Substitutions in a minibinder designed against a bacterial ABM domain-containing protein

The target was an ABM domain-containing protein from Bacteria.

Target sequence: MNIEKSNEIIELVVYTIKPDMNSVYVNTAIEKFRKLVMGFEGFISYEFYQSCRSKNIFMDFVRWESLEFAEEAAKQVKILQKSPEYNEYLDSFASLEIFNHFNQVKAWS

Starting binder sequence: MSEEAKEALKEFKKLYKKLEKKIDKEKYKMKLKENINKKTGITIYSIIVSPKDSKDEDNPELLGATTVKIKDGKSDKMKPSEELLKILEN

Predicted complex (target, then binder):
Amino acid sequence: MNIEKSNEIIELVVYTIKPDMNSVYVNTAIEKFRKLVMGFEGFISYEFYQSCRSKNIFMDFVRWESLEFAEEAAKQVKILQKSPEYNEYLDSFASLEIFNHFNQVKAWS
Amino acid sequence: MSEEAKEALKEFKKLYKKLEKKIDKEKYKMKLKENINKKTGITIYSIIVSPKDSKDEDNPELLGATTVKIKDGKSDKMKPSEELLKILEN
Repeated sequence: MNIEKSNEIIELVVYTIKPDMNSVYVNTAIEKFRKLVMGFEGFISYEFYQSCRSKNIFMDFVRWESLEFAEEAAKQVKILQKSPEYNEYLDSFASLEIFNHFNQVKAWS
Repeated sequence: MSEEAKEALKEFKKLYKKLEKKIDKEKYKMKLKENINKKTGITIYSIIVSPKDSKDEDNPELLGATTVKIKDGKSDKMKPSEELLKILEN
């Protein structure tokens, strides 16, 4: 019953990518960004999803050990992604729909 | 730490000192940060340049940044932001 990892935090990001940037984003830009995020303390996993009906809408599902780790990483990433290496990543976005952190309240299976 | 990783960190610290000599200390401050992920074995060292009177790093202007990433004894340097490149060139 006592699984302390139940305090994991979900970082959910939903966004739209410019149509002409889809291939660059999926094959190159997100990979560079994911590798940066994976380096931060508290990181658990990174899952990348595409909308089933809107080819240009994507979702990042990132698990963190705590909210404090997630928020610290977000602050650092915001600064670090300004490096020219991430220009394609930043240039790919058309709009940001959701950026939020969630804790599990209940689970059913 | 591998010899490649030690050398990469040494070069990164030299970059820090070079920036420190060139940065306008009346306007900016610098920070060297270390982020370690033991699960993935990735360590990231970052140089962050922010306004001198900034209260925290997430209220930033166009802060300049650069990193070196170390994984499995190998290093991977991130190119400095355009703001830092301008400082290094002057």

All structures and outcomes described here were predicted by computation, and none was checked by experiment.

The first variant carried A65V, in the binder's third strand. The starting design could not be placed reliably on the target, so A65 had no assignable contacts. The variant was a far better predicted binder and became the current lead. V65 packed against target K82 and S83. Valine suits strands and offers more nonpolar surface than alanine, so it may have both steadied the strand and filled space at the interface.

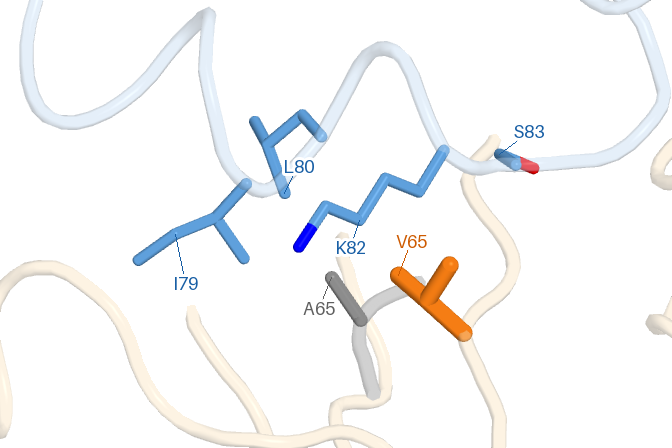
A65V beside target I79, L80, K82 and S83, with the old side chain in gray, the new one in orange and target residues in blue. Throughout, dashed lines are the polar contacts of just the one model drawn; some don't hold up in repeat predictions, and the text doesn't count them.

The next variant combined T40I, K69W and K79E. Binder T40, in a loop, had hydrogen-bonded to the backbone of target M38 and lain against M38 and F43. Binder K69, in the third strand, had packed on target K35 and L36 and hydrogen-bonded to Y86, while binder loop residue K79 had rested on target P84. This combination ranked far lower, with no dependable docking arrangement. Isoleucine lacks the threonine hydroxyl, tryptophan is much bulkier than lysine, and glutamate reverses a charge. Any of these could have been responsible.

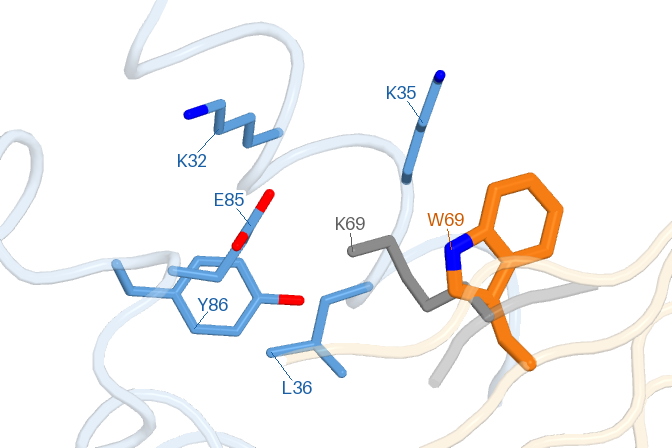
K69W with target K32, K35, L36, E85 and Y86.

M1G altered the binder's N-terminal residue, which had made no persistent contact with the target. The variant ranked higher and was adopted as the current lead. G1 also stayed clear of the target, although binder N59 gained a hydrogen bond to target K82. Any effect was presumably indirect, as the contacts at position 1 did not explain it.

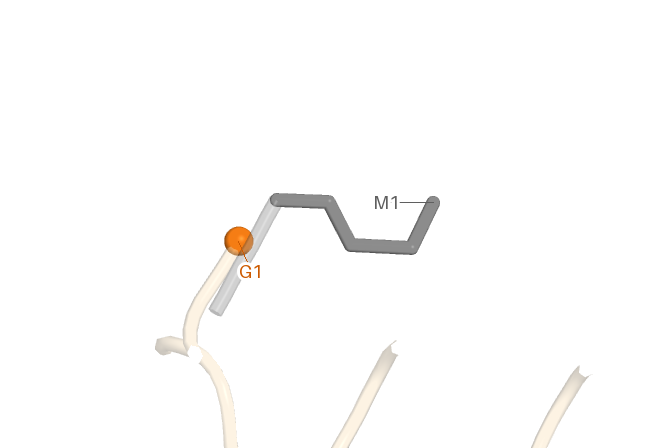
M1G, with no target residue near enough to draw.

K39M replaced a binder loop lysine that had only grazed target F43, I44 and E65. The result was a much poorer predicted binder, even though M39 packed against target F43 and I44. The positive charge near the acidic target E65 may have been worth more than the added nonpolar contact.

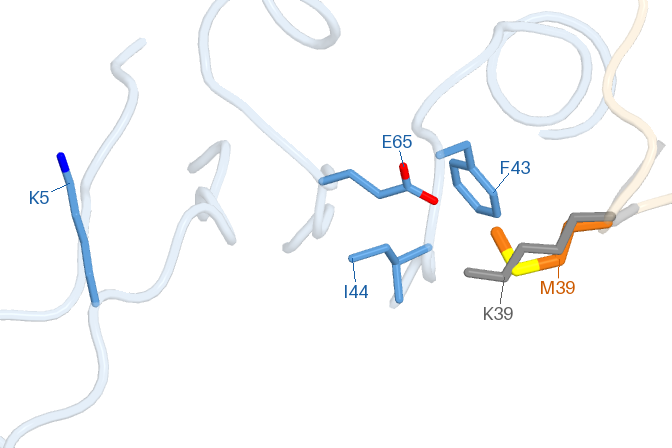
K39M with target K5, F43, I44 and E65.

In the binder's first strand, K33R changed a lysine that had hydrogen-bonded to target Q76. This variant ranked lower. R33 made only glancing contact with target Q76 and I79, and the hydrogen bond was gone. Since the charge was conserved, the reach and shape of lysine probably mattered.

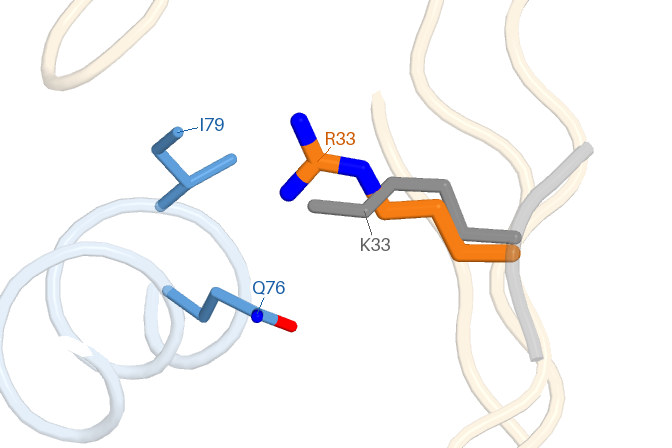
K33R with target Q76 and I79.

S46N fell in the binder's second strand, where the serine had packed against target L80. The variant ranked far below the current lead and had no well-defined binding mode. Asparagine is larger and tends to be less comfortable in strands, so it may have fitted poorly beside the leucine.

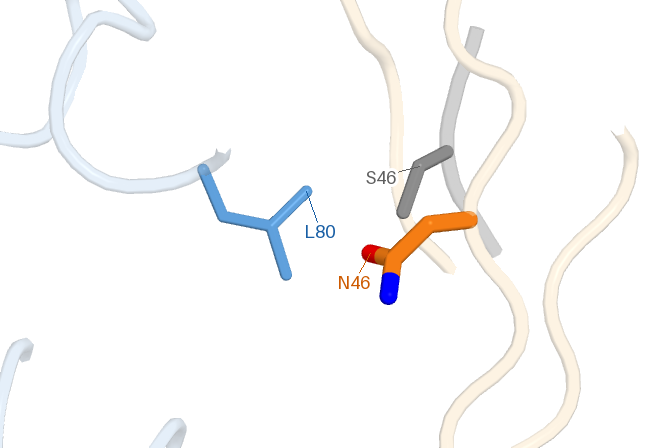
S46N with target L80.

D76L removed a binder loop aspartate that had sat close to the like charge of target E85. It gave a much poorer predicted binder that could not be positioned with confidence. Relief of charge repulsion might have been expected to help, so the aspartate may have had another role, such as shaping its loop.

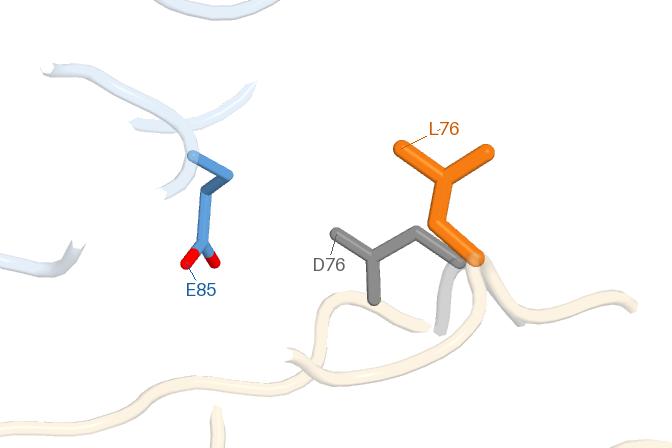
D76L with target E85.

D76R placed a positive side chain at the same binder position near target E85. This variant also ranked far lower and lacked a reliable pose. That neither a nonpolar nor an oppositely charged residue could stand in suggested a need for the short aspartate itself, though the contacts did not show why.

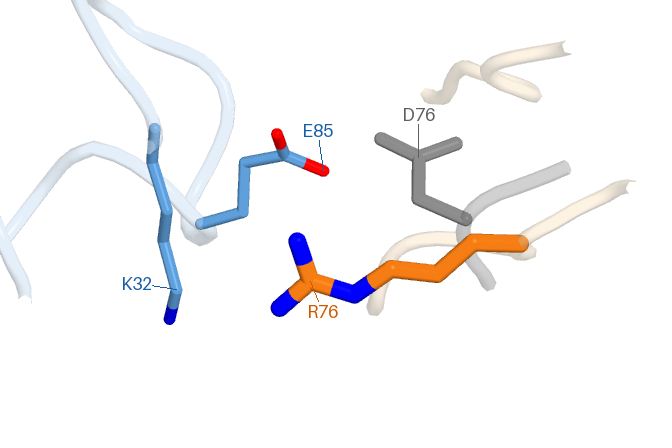
D76R laid onto the earlier design's pose, with target K32 and E85.

N37S, N59D and K79E were introduced together. Binder N37, in the first strand, had hydrogen-bonded to the backbone of target M38 and F40 and packed on G39 and F40. Binder loop residue N59 had touched target K78 and hydrogen-bonded to K82, and binder K79 had lain against target P84 and E85. The combination was a far poorer predicted binder, with no trustworthy placement. Serine may have been too short to keep the backbone bonds, and binder E79 may have been repelled by target E85. K79E had now appeared in two much weaker-ranking variants, but never alone.

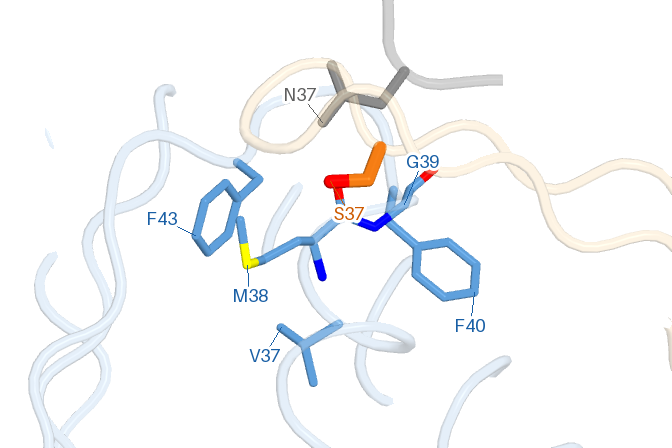
N37S laid onto the earlier design's pose, with target V37, M38, G39, F40 and F43.

Another variant joined K33I, K39S and I44A. Binder K33 had bonded to target Q76, binder K39 had brushed target F43, I44 and E65, and binder I44, in the second strand, had packed against target L36, G39 and F40. The ranking fell steeply, and no credible pose emerged. The set removed a hydrogen-bond donor, two positive charges and nonpolar bulk at once, so the individual costs could not be separated.

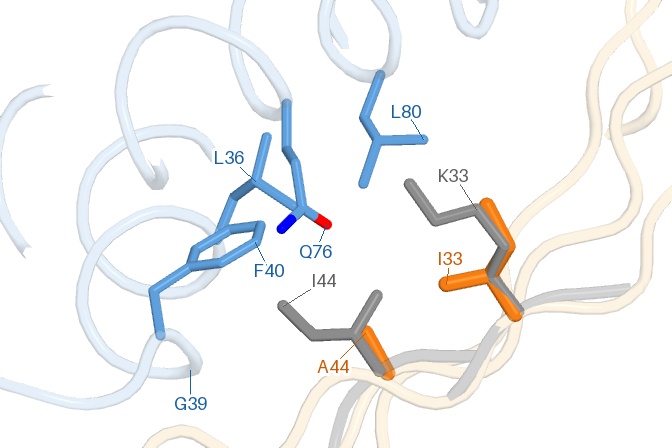
I44A and K33I laid onto the earlier design's pose, with target L36, G39, F40, Q76 and L80.

K71Q and K79V changed two binder loop lysines. K71 had lacked a stable target contact, whereas K79 had packed on target P84 and E85. The pair made a better predicted binder, and both were carried forward in the current lead. Q71 lightly touched target K35, and V79 packed on target P84. Elsewhere, binder T67 gained a backbone hydrogen bond to target S83, while binder N59 lost its bond to target K82. A compact nonpolar residue may suit the proline ring, but neither substitution could be credited individually.

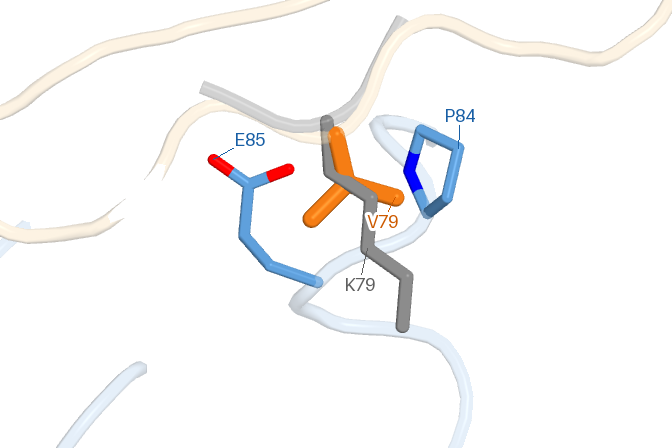
K79V with target P84 and E85.

E34K reversed the charge of a residue in the binder's first strand that had no lasting target contact. The variant ranked about level with the current lead and was not kept. K34 likewise made no stable contact, and binder S46 lost its packing on target L80. Charge at position 34 appeared to matter little.

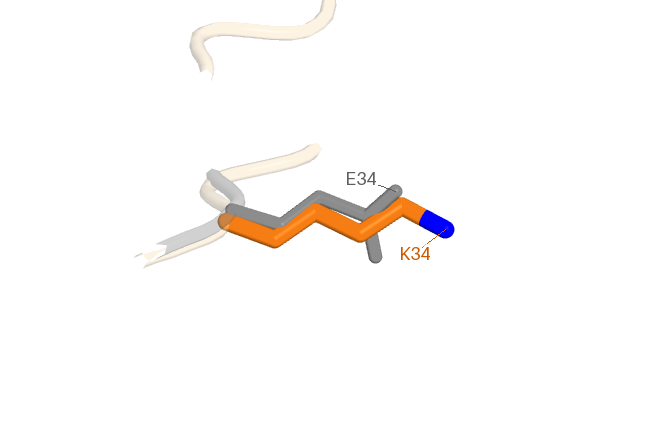
E34K, with no target residue near enough to draw.

N37M replaced the binder asparagine that had bonded to the backbone of target M38 and F40 and packed on G39 and F40. The variant was a poorer predicted binder. M37 kept the packing but not the hydrogen bonds. Binder K39 and T40 gained contact with target G39, and binder I44 with target L80. However, binder N35 lost its packing on target F40, and binder T40 lost both its bond to target M38 and its contact with F43. The added packing apparently did not compensate for the disrupted polar network.

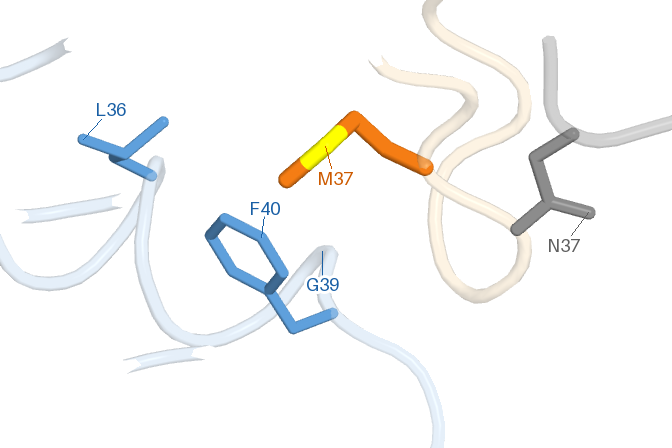
N37M with target L36, G39 and F40, the old binder laid onto the new pose.

I36G removed a side chain in the binder's first strand that had just reached target G39. The ranking was essentially unchanged, and the current lead was retained. Binder G36 and N37 each formed a backbone-to-backbone hydrogen bond with target G39, while N37 lost its bond to target M38. These gains and losses may have roughly cancelled.

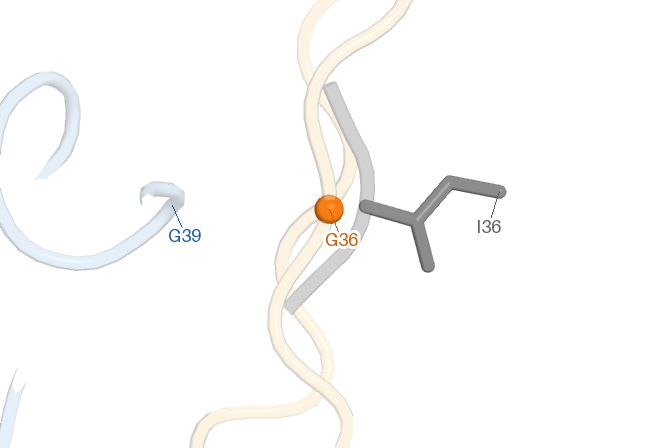
I36G with target G39.

G1M, E34K and S81P were then combined. Binder G1 and E34 had made no regular target contacts, and binder loop residue S81 had packed on target P84. This variant ranked far lower and could not be docked convincingly. E34K had been neutral alone, whereas G1M undid an earlier gain and proline may have distorted the loop. The share of each remained uncertain.

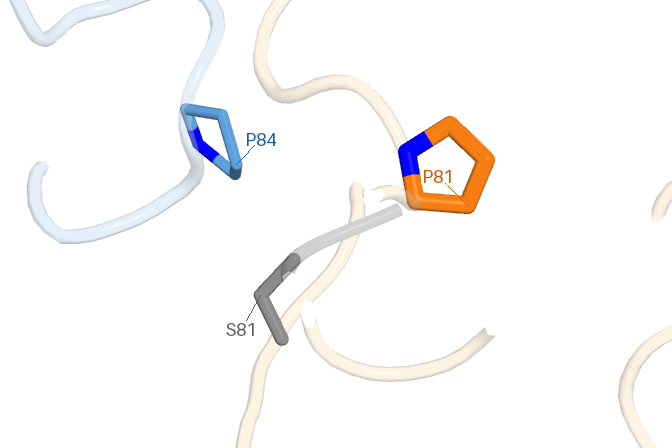
S81P laid onto the earlier design's pose, with target P84.

A further variant carried E7K in the binder's first helix, P51D in its second strand and S81A. Of the old residues, only S81 had consistently touched the target, at P84. The variant was a better predicted binder and became the current lead. K7 and D51 formed no steady target contacts, and A81 still packed on target P84. Binder T67 gained packing on target S83, while binder S46 lost contact with target L80. Alanine may suit the nonpolar proline, but indirect effects of the other two substitutions were equally possible.

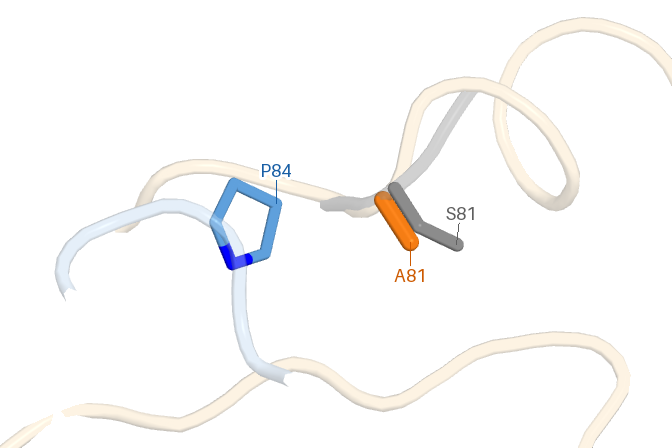
S81A with target P84.

This design, carrying M1G, E7K, P51D, A65V, K71Q, K79V and S81A, was the best overall. It ranked far above the starting design and had a confidently predicted interface.

Final binder sequence: GSEEAKKALKEFKKLYKKLEKKIDKEKYKMKLKENINKKTGITIYSIIVSDKDSKDEDNPELLGVTTVKIQDGKSDKMVPAEELLKILEN

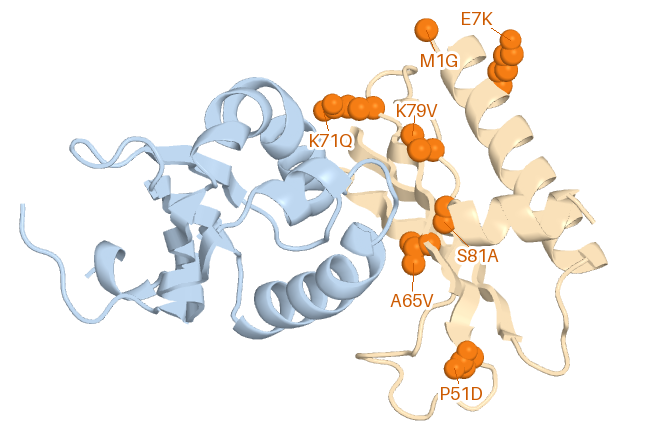
The final complex, with the target in pale blue, the binder in pale orange and side chains that differ from the start as orange spheres.

Overall, the predictions favored nonpolar packing framed by specific polar contacts. Binder V65, against target L80, K82 and S83, gave the largest isolated gain. In the final model, binder I42 and I44 covered the target stretch from K35 to F40, binder I48, P60 and L62 met target I79, and the compact V79 and A81 rested on target P84, although these were not individually tested.

Among polar binder positions, single substitutions supported keeping K33 for target Q76, N37 for the backbone of target M38 and F40, and K39, which ultimately formed a salt bridge with target E65. The final model also paired binder N35 with target Q76, T40 with target M38, D58 with target K75, T67 with target S83 and E85, and K69 with target Y86.

The predictions disfavored trading the polar groups of binder N37 or K39 for methionine, exchanging K33 for arginine, enlarging S46 to asparagine, and replacing D76 with leucine or arginine despite its proximity to target E85. Glutamate at binder position 79 and proline at 81 were suspect, but only on evidence from combined substitutions.